Client: The target is 2-oxo-4-hydroxy-4-carboxy-5-ureidoimidazoline decarboxylase from Actinomycetes.

Target sequence: MPDTLTALDAFNARPPDEAERDLVACCACRAFAAKVAGLRPYRGLGELLAAADAAVRELEWSGVLEALSAHPRIGERAAGSGTEATWSRQEQSGAGDAPRAALAGGNRAYEQRFGHVYLVCATGLSGAELLAKLTSRLRNDEETERDIVRAELAAITRVRLRKLMGEDR

Starting minibinder: SHFSPAEKKVKLAALNKILNAIDAAIDKIFAKKAQQVREESGPDSPEAKEKLENLKVQKSIAKQAALIVKFKMKKKILQ

Modelled complex:
């Protein structure tokens, strides 16, 4: 076969409900999934990534909280065999040797202060780096921290969209 | 526990000064510990790298404990 359908071509052609389910695995917010699916077709991965980034950054805070509810705490293994759980485990692979008690304590402190899980794009970070970032973010005021959460959610969404489209690196 | 706006400002400033001093003390203590590891194990050995990584974790734990106290005290002041 000289040319095969790309993952993007398949995504563009997928029924709306199936495309939205794929997008929820990238960012677990129904408003995000509906918006990005509704802007199909995309001419390239770059256009999809740009639309997704804009959609995440424009979410109402309630939509951000919806997405956060699907994320495990850093240092905790996501259970199950589904796509989102598999990606979560891969994204935290560098933290597998992290001091679990320290991350658990930090997660509790963060959640007590901000009212939601500590979100960080863990790809490429060691356990010590993840812990140091958590400690630094505990110092932030609420408005600053909300901005960082949006940026981290956008970064995670970008990583997951690349995986969905077959770019596993 | 109700303070005037002026009392709140003074108490928050004092709290921040104390916590900044604790943060600096933690940095100094762990810098000394890291120096000792490099001297005892060689600065680039696999043994030194593991010990230094463990020290970074311990330092983070100490700083988190201080921050937890800060937030509890700040909440009481601003009540």
């Amino acid at each position: 076969m000289p040319d095969t359908l790309t993952a993007l071509d398949a995504f563009n052609a997928r029924p709306p409900d199936e495309a939205e389910r794929d997008l929820v695995a990238c960012c677990a917010c129904r408003a995000f999934a509906a918006k990005v699916a509704g802007l199909r077709p995309y001419r390239g991965l770059g256009e999809l990534l740009a639309a997704a980034d804009a959609a995440v950054r424009e979410l109402e805070w309630s939509g951000v909280l919806e997405a956060l509810s699907a994320h495990p705490r850093i240092g905790e293994r996501a259970a199950g065999s589904g796509t989102e759980a598999t990606w979560s485990r891969q994204e935290q692979s560098g933290a597998g040797d992290a001091p679990r008690a320290a991350l658990a304590g930090g997660n509790r402190a963060y959640e007590q202060r901000f009212g939601h899980v500590y979100l960080v794009c863990a790809t490429g970070l060691s356990g010590a780096e993840l812990l140091a970032k958590l400690t630094s973010r505990l110092r932030n005021d609420e408005e600053t921290e909300r901005d960082i959460v949006r940026a981290e959610l956008a970064a995670i969404t970008r990583v997951r969209l690349r995986k969905l489209m077959g770019e596993d690196r | 526990s109700h303070f005037s706006p002026a009392e709140k400002k003074v108490k928050l400033a004092a709290l921040n000064k104390i916590l900044n001093a604790i943060d600096a003390a933690i940095d100094k203590i762990f810098a000394k510990k890291a120096q000792q590891v490099r001297e005892e194990s060689g600065p680039d050995s696999p043994e030194a790298k593991e010990k230094l990584e463990n020290l970074k974790v311990q330092k983070s734990i100490a700083k988190q404990a201080a921050l937890i106290v800060k937030f509890k005290m700040k909440k009481k002041i601003l009540q």

Consultant: All structures and binding changes here come from a computational model that scores predicted interfaces, not from measurements.

Client: What does mutating the binder's Lys56 to Leu do?

Consultant: Predicted binding is much stronger. Lys56, on the binder's second helix, has no stable contact with the target, whereas leucine rests against the target's Ala128, Glu129 and Ala132. A hydrophobic side chain probably covers this alanine-rich helical surface better than a flexible, charged one. This mutant becomes the current lead.

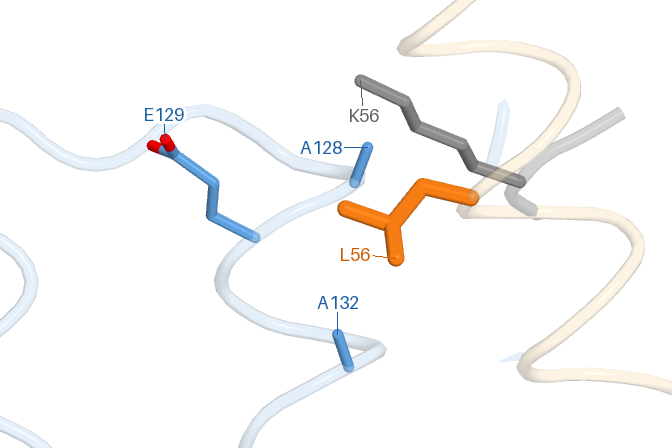
Lys56 to Leu, with the old side chain gray, the new one orange, and target residues Ala128, Glu129 and Ala132 blue. Only one of the repeated predictions is pictured each time, with dashes for its possible hydrogen bonds; the text goes by what most predictions agree on, which may be fewer bonds.

Client: And Asp23 to Leu, on the first helix?

Consultant: That is predicted to impair binding. Asp23 forms a salt bridge with the target's Arg139, and leucine can only lie against the arginine. Elsewhere, binder Lys63 gains contact with target Thr135, while binder Leu56 loses target Ala132. The missing charge pair is the likely cost, and Asp23 stays.

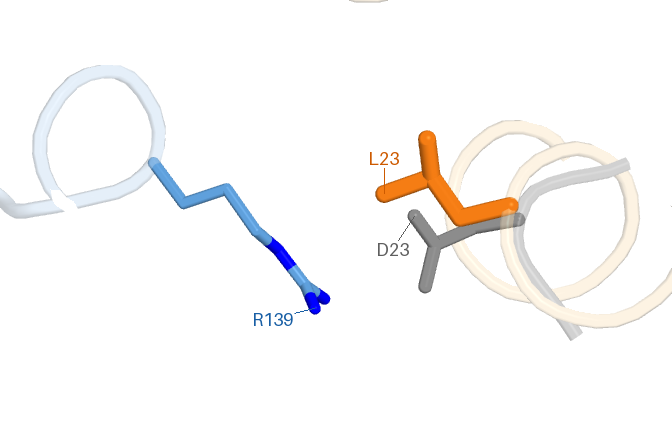
Asp23 to Leu, beside target Arg139.

Client: What about Gln64 to Tyr, on the second helix?

Consultant: This mutant is far inferior by the score and is dropped. Gln64 sits against the target's Thr135, but with tyrosine the binder cannot be placed reliably. The larger ring may not fit among its present neighbors, though there are no trustworthy new contacts to confirm that.

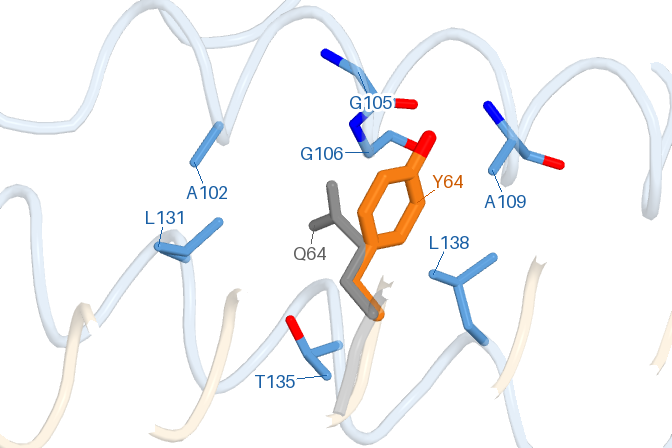
Gln64 to Tyr, overlaid on the earlier design's pose, among target residues including Gly106, Leu131 and Thr135.

Client: How does Lys51 to Arg fare?

Consultant: It is predicted to be neutral. Neither side chain at this second-helix position engages the target steadily, and the positive charge is preserved. The current lead keeps Lys51.

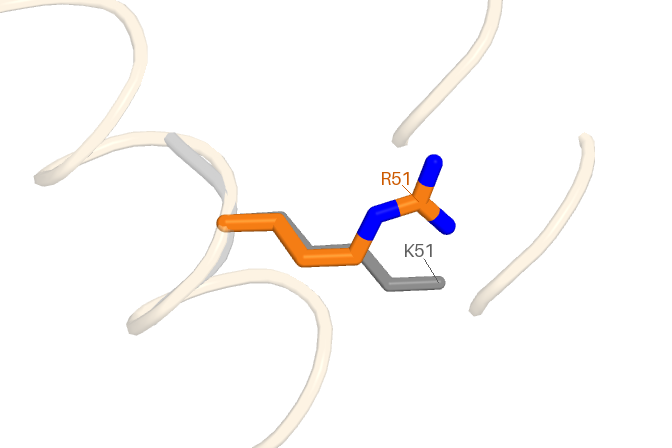
Lys51 to Arg, with the old binder overlaid on the new pose and no target residue close enough to draw.

Client: Suppose Gln64 to Tyr comes together with Ile68 to Val.

Consultant: The pair is expected to reduce affinity sharply. In the current lead, Gln64 meets target Thr135, and Ile68, a helical turn along, grazes target Ala109. The mutant has no dependable docked arrangement, so shortening residue 68 apparently does not accommodate the tyrosine. Neither mutation is kept.

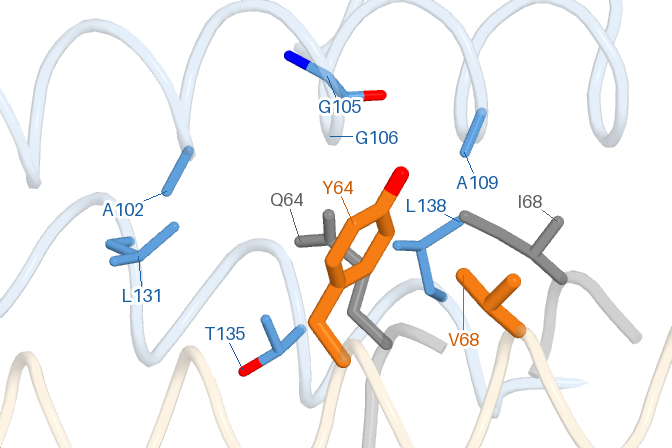
Gln64 to Tyr and Ile68 to Val, with target residues including Gly106, Ala109 and Thr135.

Client: What happens with Leu56 to Val?

Consultant: Predicted binding is weaker. Leucine spans the target's Ala128, Glu129 and Ala132, while valine reaches only Ala128. Both are hydrophobic, so the position seems to need length as well as a nonpolar surface. Leu56 remains.

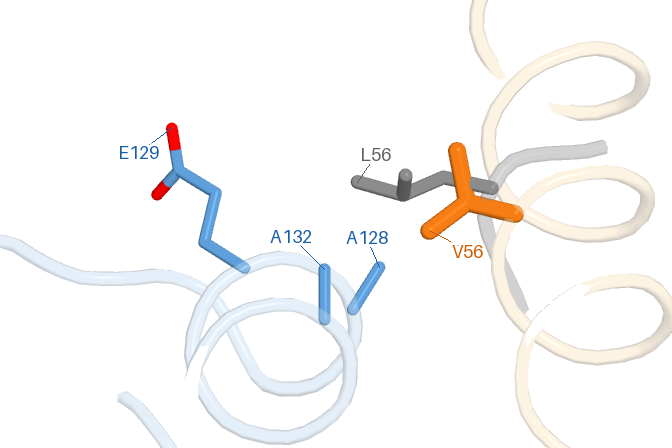
Leu56 to Val, with target Ala128, Glu129 and Ala132.

Client: And Lys70 to Tyr?

Consultant: That mutation is predicted to be beneficial, and it joins Leu56 in the current lead. Neither lysine nor tyrosine at this second-helix site makes a persistent contact with the target, so the contacts do not explain the gain.

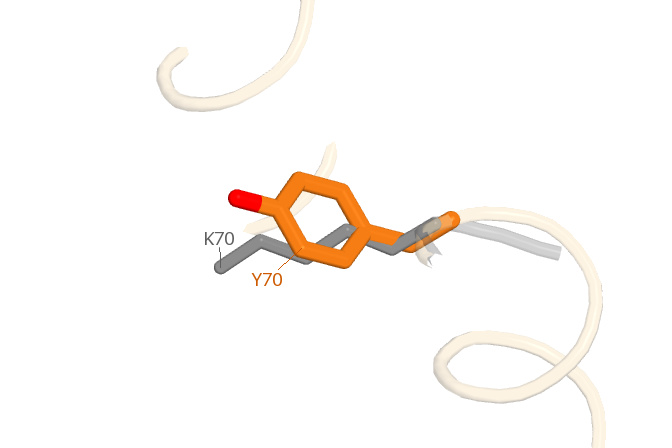
Lys70 to Tyr, with the old binder overlaid on the new pose and no target residue near enough to show.

Client: What comes of Met73 to Lys?

Consultant: Predicted binding is essentially unchanged. This second-helix residue has no lasting contact with the target before or after, which may be why an added charge is tolerated. Met73 is retained.

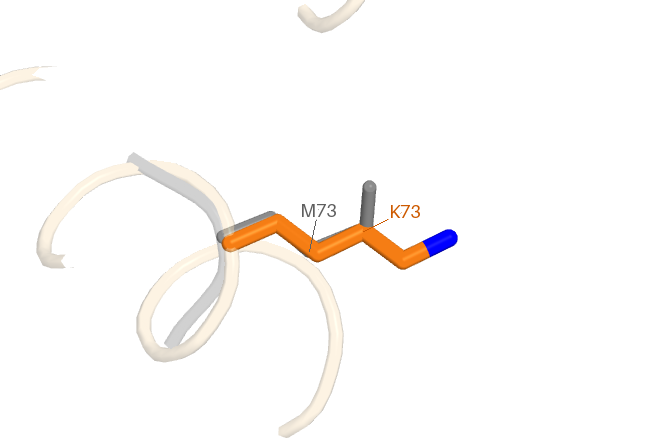
Met73 to Lys, with no target residue within drawing range.

Client: How about Ser60 to Met along with Lys63 to His?

Consultant: Together they are predicted to be deleterious. Both sit on the second helix. Ser60 touches target Leu131, and methionine extends that to Ala132 and Thr135. Lys63 only brushes target Thr135, whereas histidine hydrogen-bonds to target Arg139. However, the binder's Asn20 loses its own hydrogen bond to Arg139, and its Leu56 and Val57 lose target Ala132 and Ala128, respectively. Those losses may outweigh the local gains, but neither mutation can be blamed alone, and both are discarded.

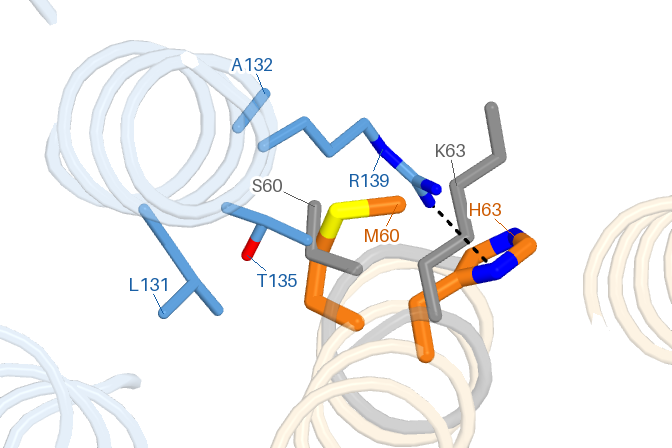
Ser60 to Met and Lys63 to His, with target Leu131, Ala132, Thr135 and Arg139.

Client: What if Ile61 to Val is combined with Gln64 to Tyr?

Consultant: This combination is predicted to improve binding, and both mutations enter the current lead. Valine keeps isoleucine's contact with target Ala102. Gln64 touches target Thr135 and hydrogen-bonds to the backbone of Gly106. Tyrosine instead bonds to the target backbone at Ala102 and Gly106 and lies against Gly105, Gly106 and Leu131. The binder's Ser60 also gains a backbone hydrogen bond with target Thr135, and its Lys63 settles against that threonine.

Glycines leave a helix's backbone exposed, which can suit a flat ring bearing a hydroxyl. Since both earlier tyrosine mutants have Ile61, the smaller valine may be making room. They also lack Tyr70, however, and valine is not assessed alone, so the credit cannot be assigned to one mutation.

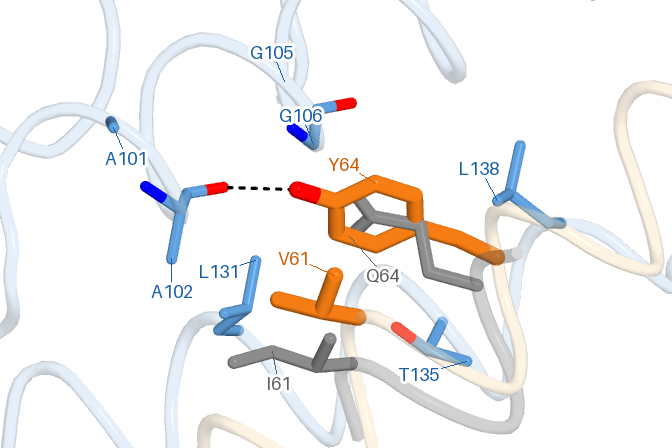
Ile61 to Val and Gln64 to Tyr, with target residues including Ala102, Gly105, Gly106 and Leu131.

Client: What is the effect of Leu56 to Arg plus Phe71 to His?

Consultant: The mutant is inferior by the score. Leu56 covers target Ala128 and Ala132, while arginine hardly reaches Ala128. Phe71, further along the second helix, leans on target Arg113 and Leu138. Histidine still meets Arg113 and adds hydrogen bonds to it and to the Leu138 backbone. Binder Glu53 and Val57 also gain contact with target Ala128 and Leu131, respectively. Lost hydrophobic coverage at either mutated site could be the cost, and the current lead stands.

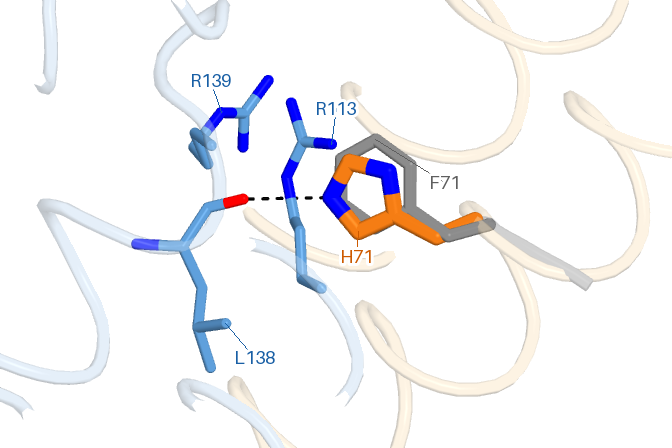
The Phe71 to His mutation of this pair, with target Arg113, Leu138 and Arg139.

Client: And Glu53 to Ser with Tyr64 to Ile?

Consultant: Expected affinity is about the same. On the second helix, Glu53 skims target Ser126 and Ala128, and serine skims Asp97 and Ala128. Isoleucine gives up tyrosine's hydrogen bonds and glycine contacts but nestles among the target's Leu131, Leu134, Thr135 and Leu138. Binder Ser60 loses its backbone bond with Thr135. Nonpolar packing may compensate for the lost bonds. Neither mutation is carried forward.

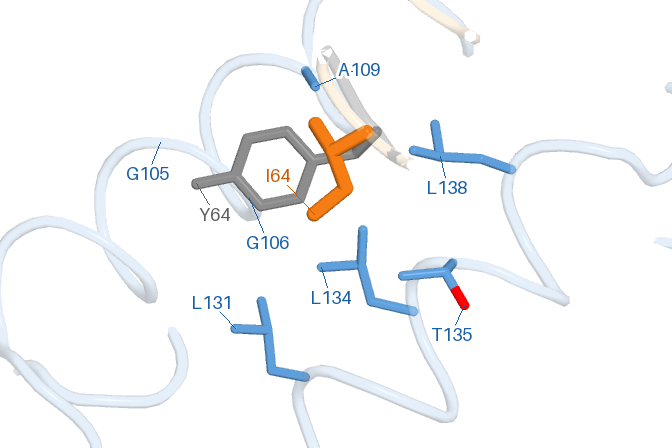
The Tyr64 to Ile mutation of this pair, with target residues including Leu131, Leu134, Thr135 and Leu138.

Client: How do Leu19 to Val and Leu67 to Met do together?

Consultant: They are predicted to be neutral. Leu19, on the first helix, has a glancing contact with target Arg139 that valine lacks. On the second helix, methionine rests on target Leu138 and Arg139 just as Leu67 does. Both swaps preserve hydrophobic character, which probably limits their effect. The leucines stay.

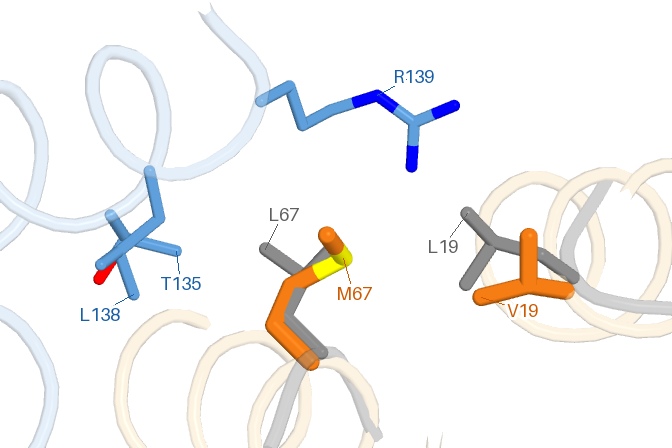
Leu19 to Val and Leu67 to Met, with target Thr135, Leu138 and Arg139.

Client: What about Leu19 to Asp?

Consultant: It is predicted to be strongly deleterious and is rejected. Leucine only grazes target Arg139, yet with aspartate the model finds no reliable binding arrangement. Valine loses that contact without evident cost in the previous mutant, so the contact is unlikely to be the issue. A charge here may disturb the packing of the binder's helices or repel its nearby Asp23.

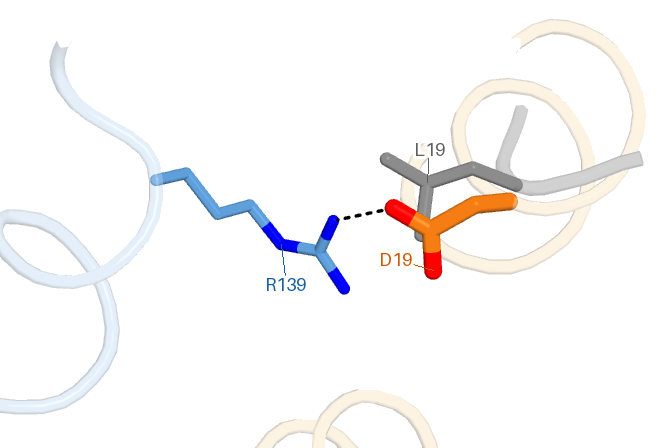
Leu19 to Asp, near target Arg139.

Client: And Asn16 to Asp?

Consultant: Predicted binding stays level. Neither residue at this first-helix position holds a contact with the target. Binder Glu53 gains a hydrogen bond to target Ser126, without apparent benefit, so Asn16 remains.

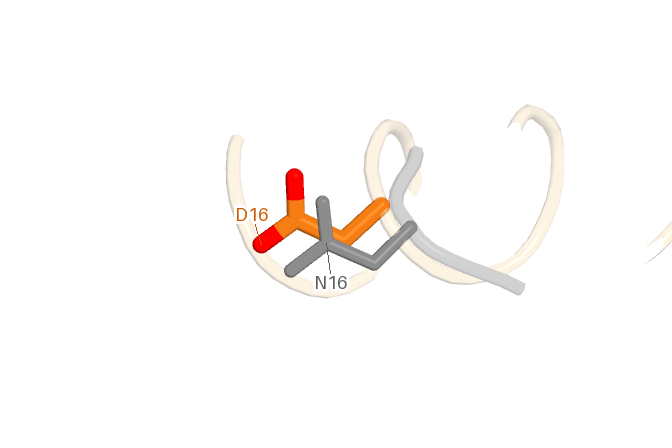
Asn16 to Asp, with no target residue close enough to appear.

Client: What does Phe71 to Asn do?

Consultant: It is expected to reduce affinity greatly. Phenylalanine lies against the target's Arg113 and Leu138, and the small, polar asparagine holds on to neither. Binder Ser60 and Lys63 also lose their interactions with target Thr135, and binder Val61 leaves target Ala102. New contacts from binder Glu53 to target Ser126 and from binder Tyr64 to target Leu138 do not make up for this. The ring probably anchors this end of the helix, and Phe71 is kept.

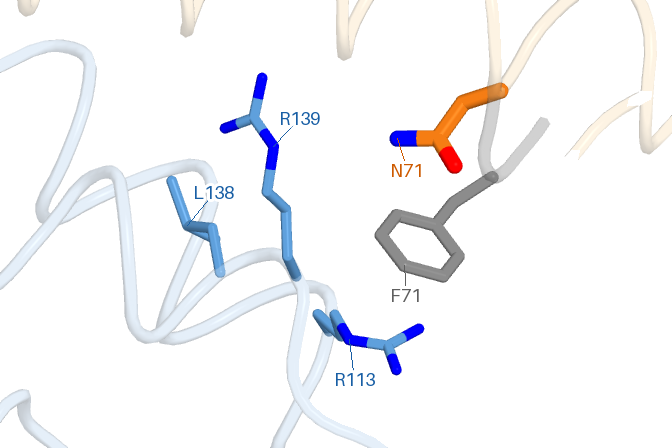
Phe71 to Asn, with target Arg113, Leu138 and Arg139.

Client: How does Glu53 to Ser fare on its own?

Consultant: It is neutral by the score and is not adopted. Glutamate's faint contacts with target Ser126 and Ala128 give way to a hydrogen bond from serine to target Asp97. This suggests that Tyr64 to Ile is also roughly neutral in the earlier pair.

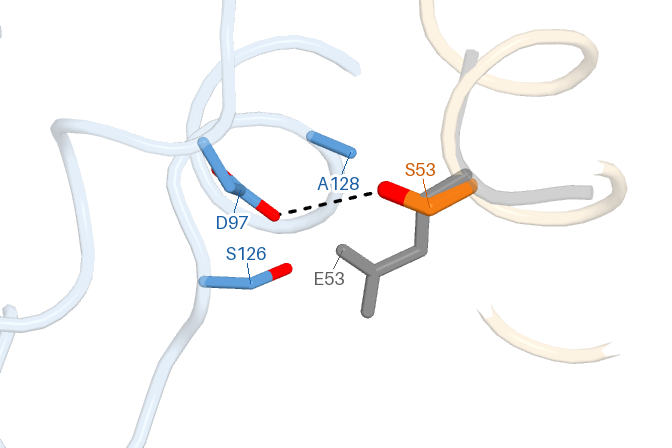
Glu53 to Ser, with target Asp97, Ser126 and Ala128.

Client: Which design is best overall?

Consultant: The current lead, carrying Lys56 to Leu, Ile61 to Val, Gln64 to Tyr and Lys70 to Tyr. Its predicted binding is much stronger than the starting design's, and its interface is modelled with confidence.

Final sequence: SHFSPAEKKVKLAALNKILNAIDAAIDKIFAKKAQQVREESGPDSPEAKEKLENLLVQKSVAKYAALIVYFKMKKKILQ

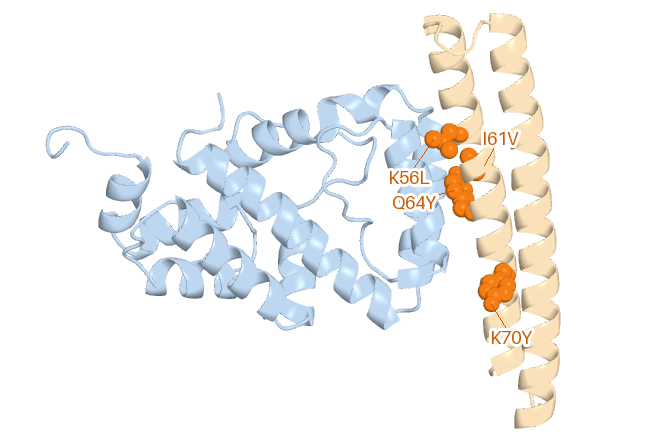
The final complex, with the target pale blue, the binder pale orange, and side chains that differ from the start as orange spheres.

Client: What does this target want from a binder?

Consultant: The predictions favor a largely hydrophobic helical face, with leucine at 56 reaching target Ala128 and Ala132, and phenylalanine at 71 against target Arg113 and Leu138. Between them, nonpolar Val57, Val61, Leu67 and Ile68 cover target Pro99, Ala102, Leu138 and Ala109, respectively, while the binder's Ser60 and Lys63 meet target Thr135. With Val61 and Tyr70 present, binder position 64 accepts tyrosine against the target's glycines or isoleucine against its leucines. The first helix is favored with an acidic Asp23 opposite target Arg139. Tyr70 is preferred too, for reasons the contacts do not reveal.

The predictions argue against a short or charged residue at binder position 56, a small polar one at 71, aspartate at 19, loss of the salt bridge, and methionine at 60 paired with histidine at 63. They also disfavor Tyr64 in a binder that still has Ile61 and Lys70, so a bulky residue is best judged together with its neighbors.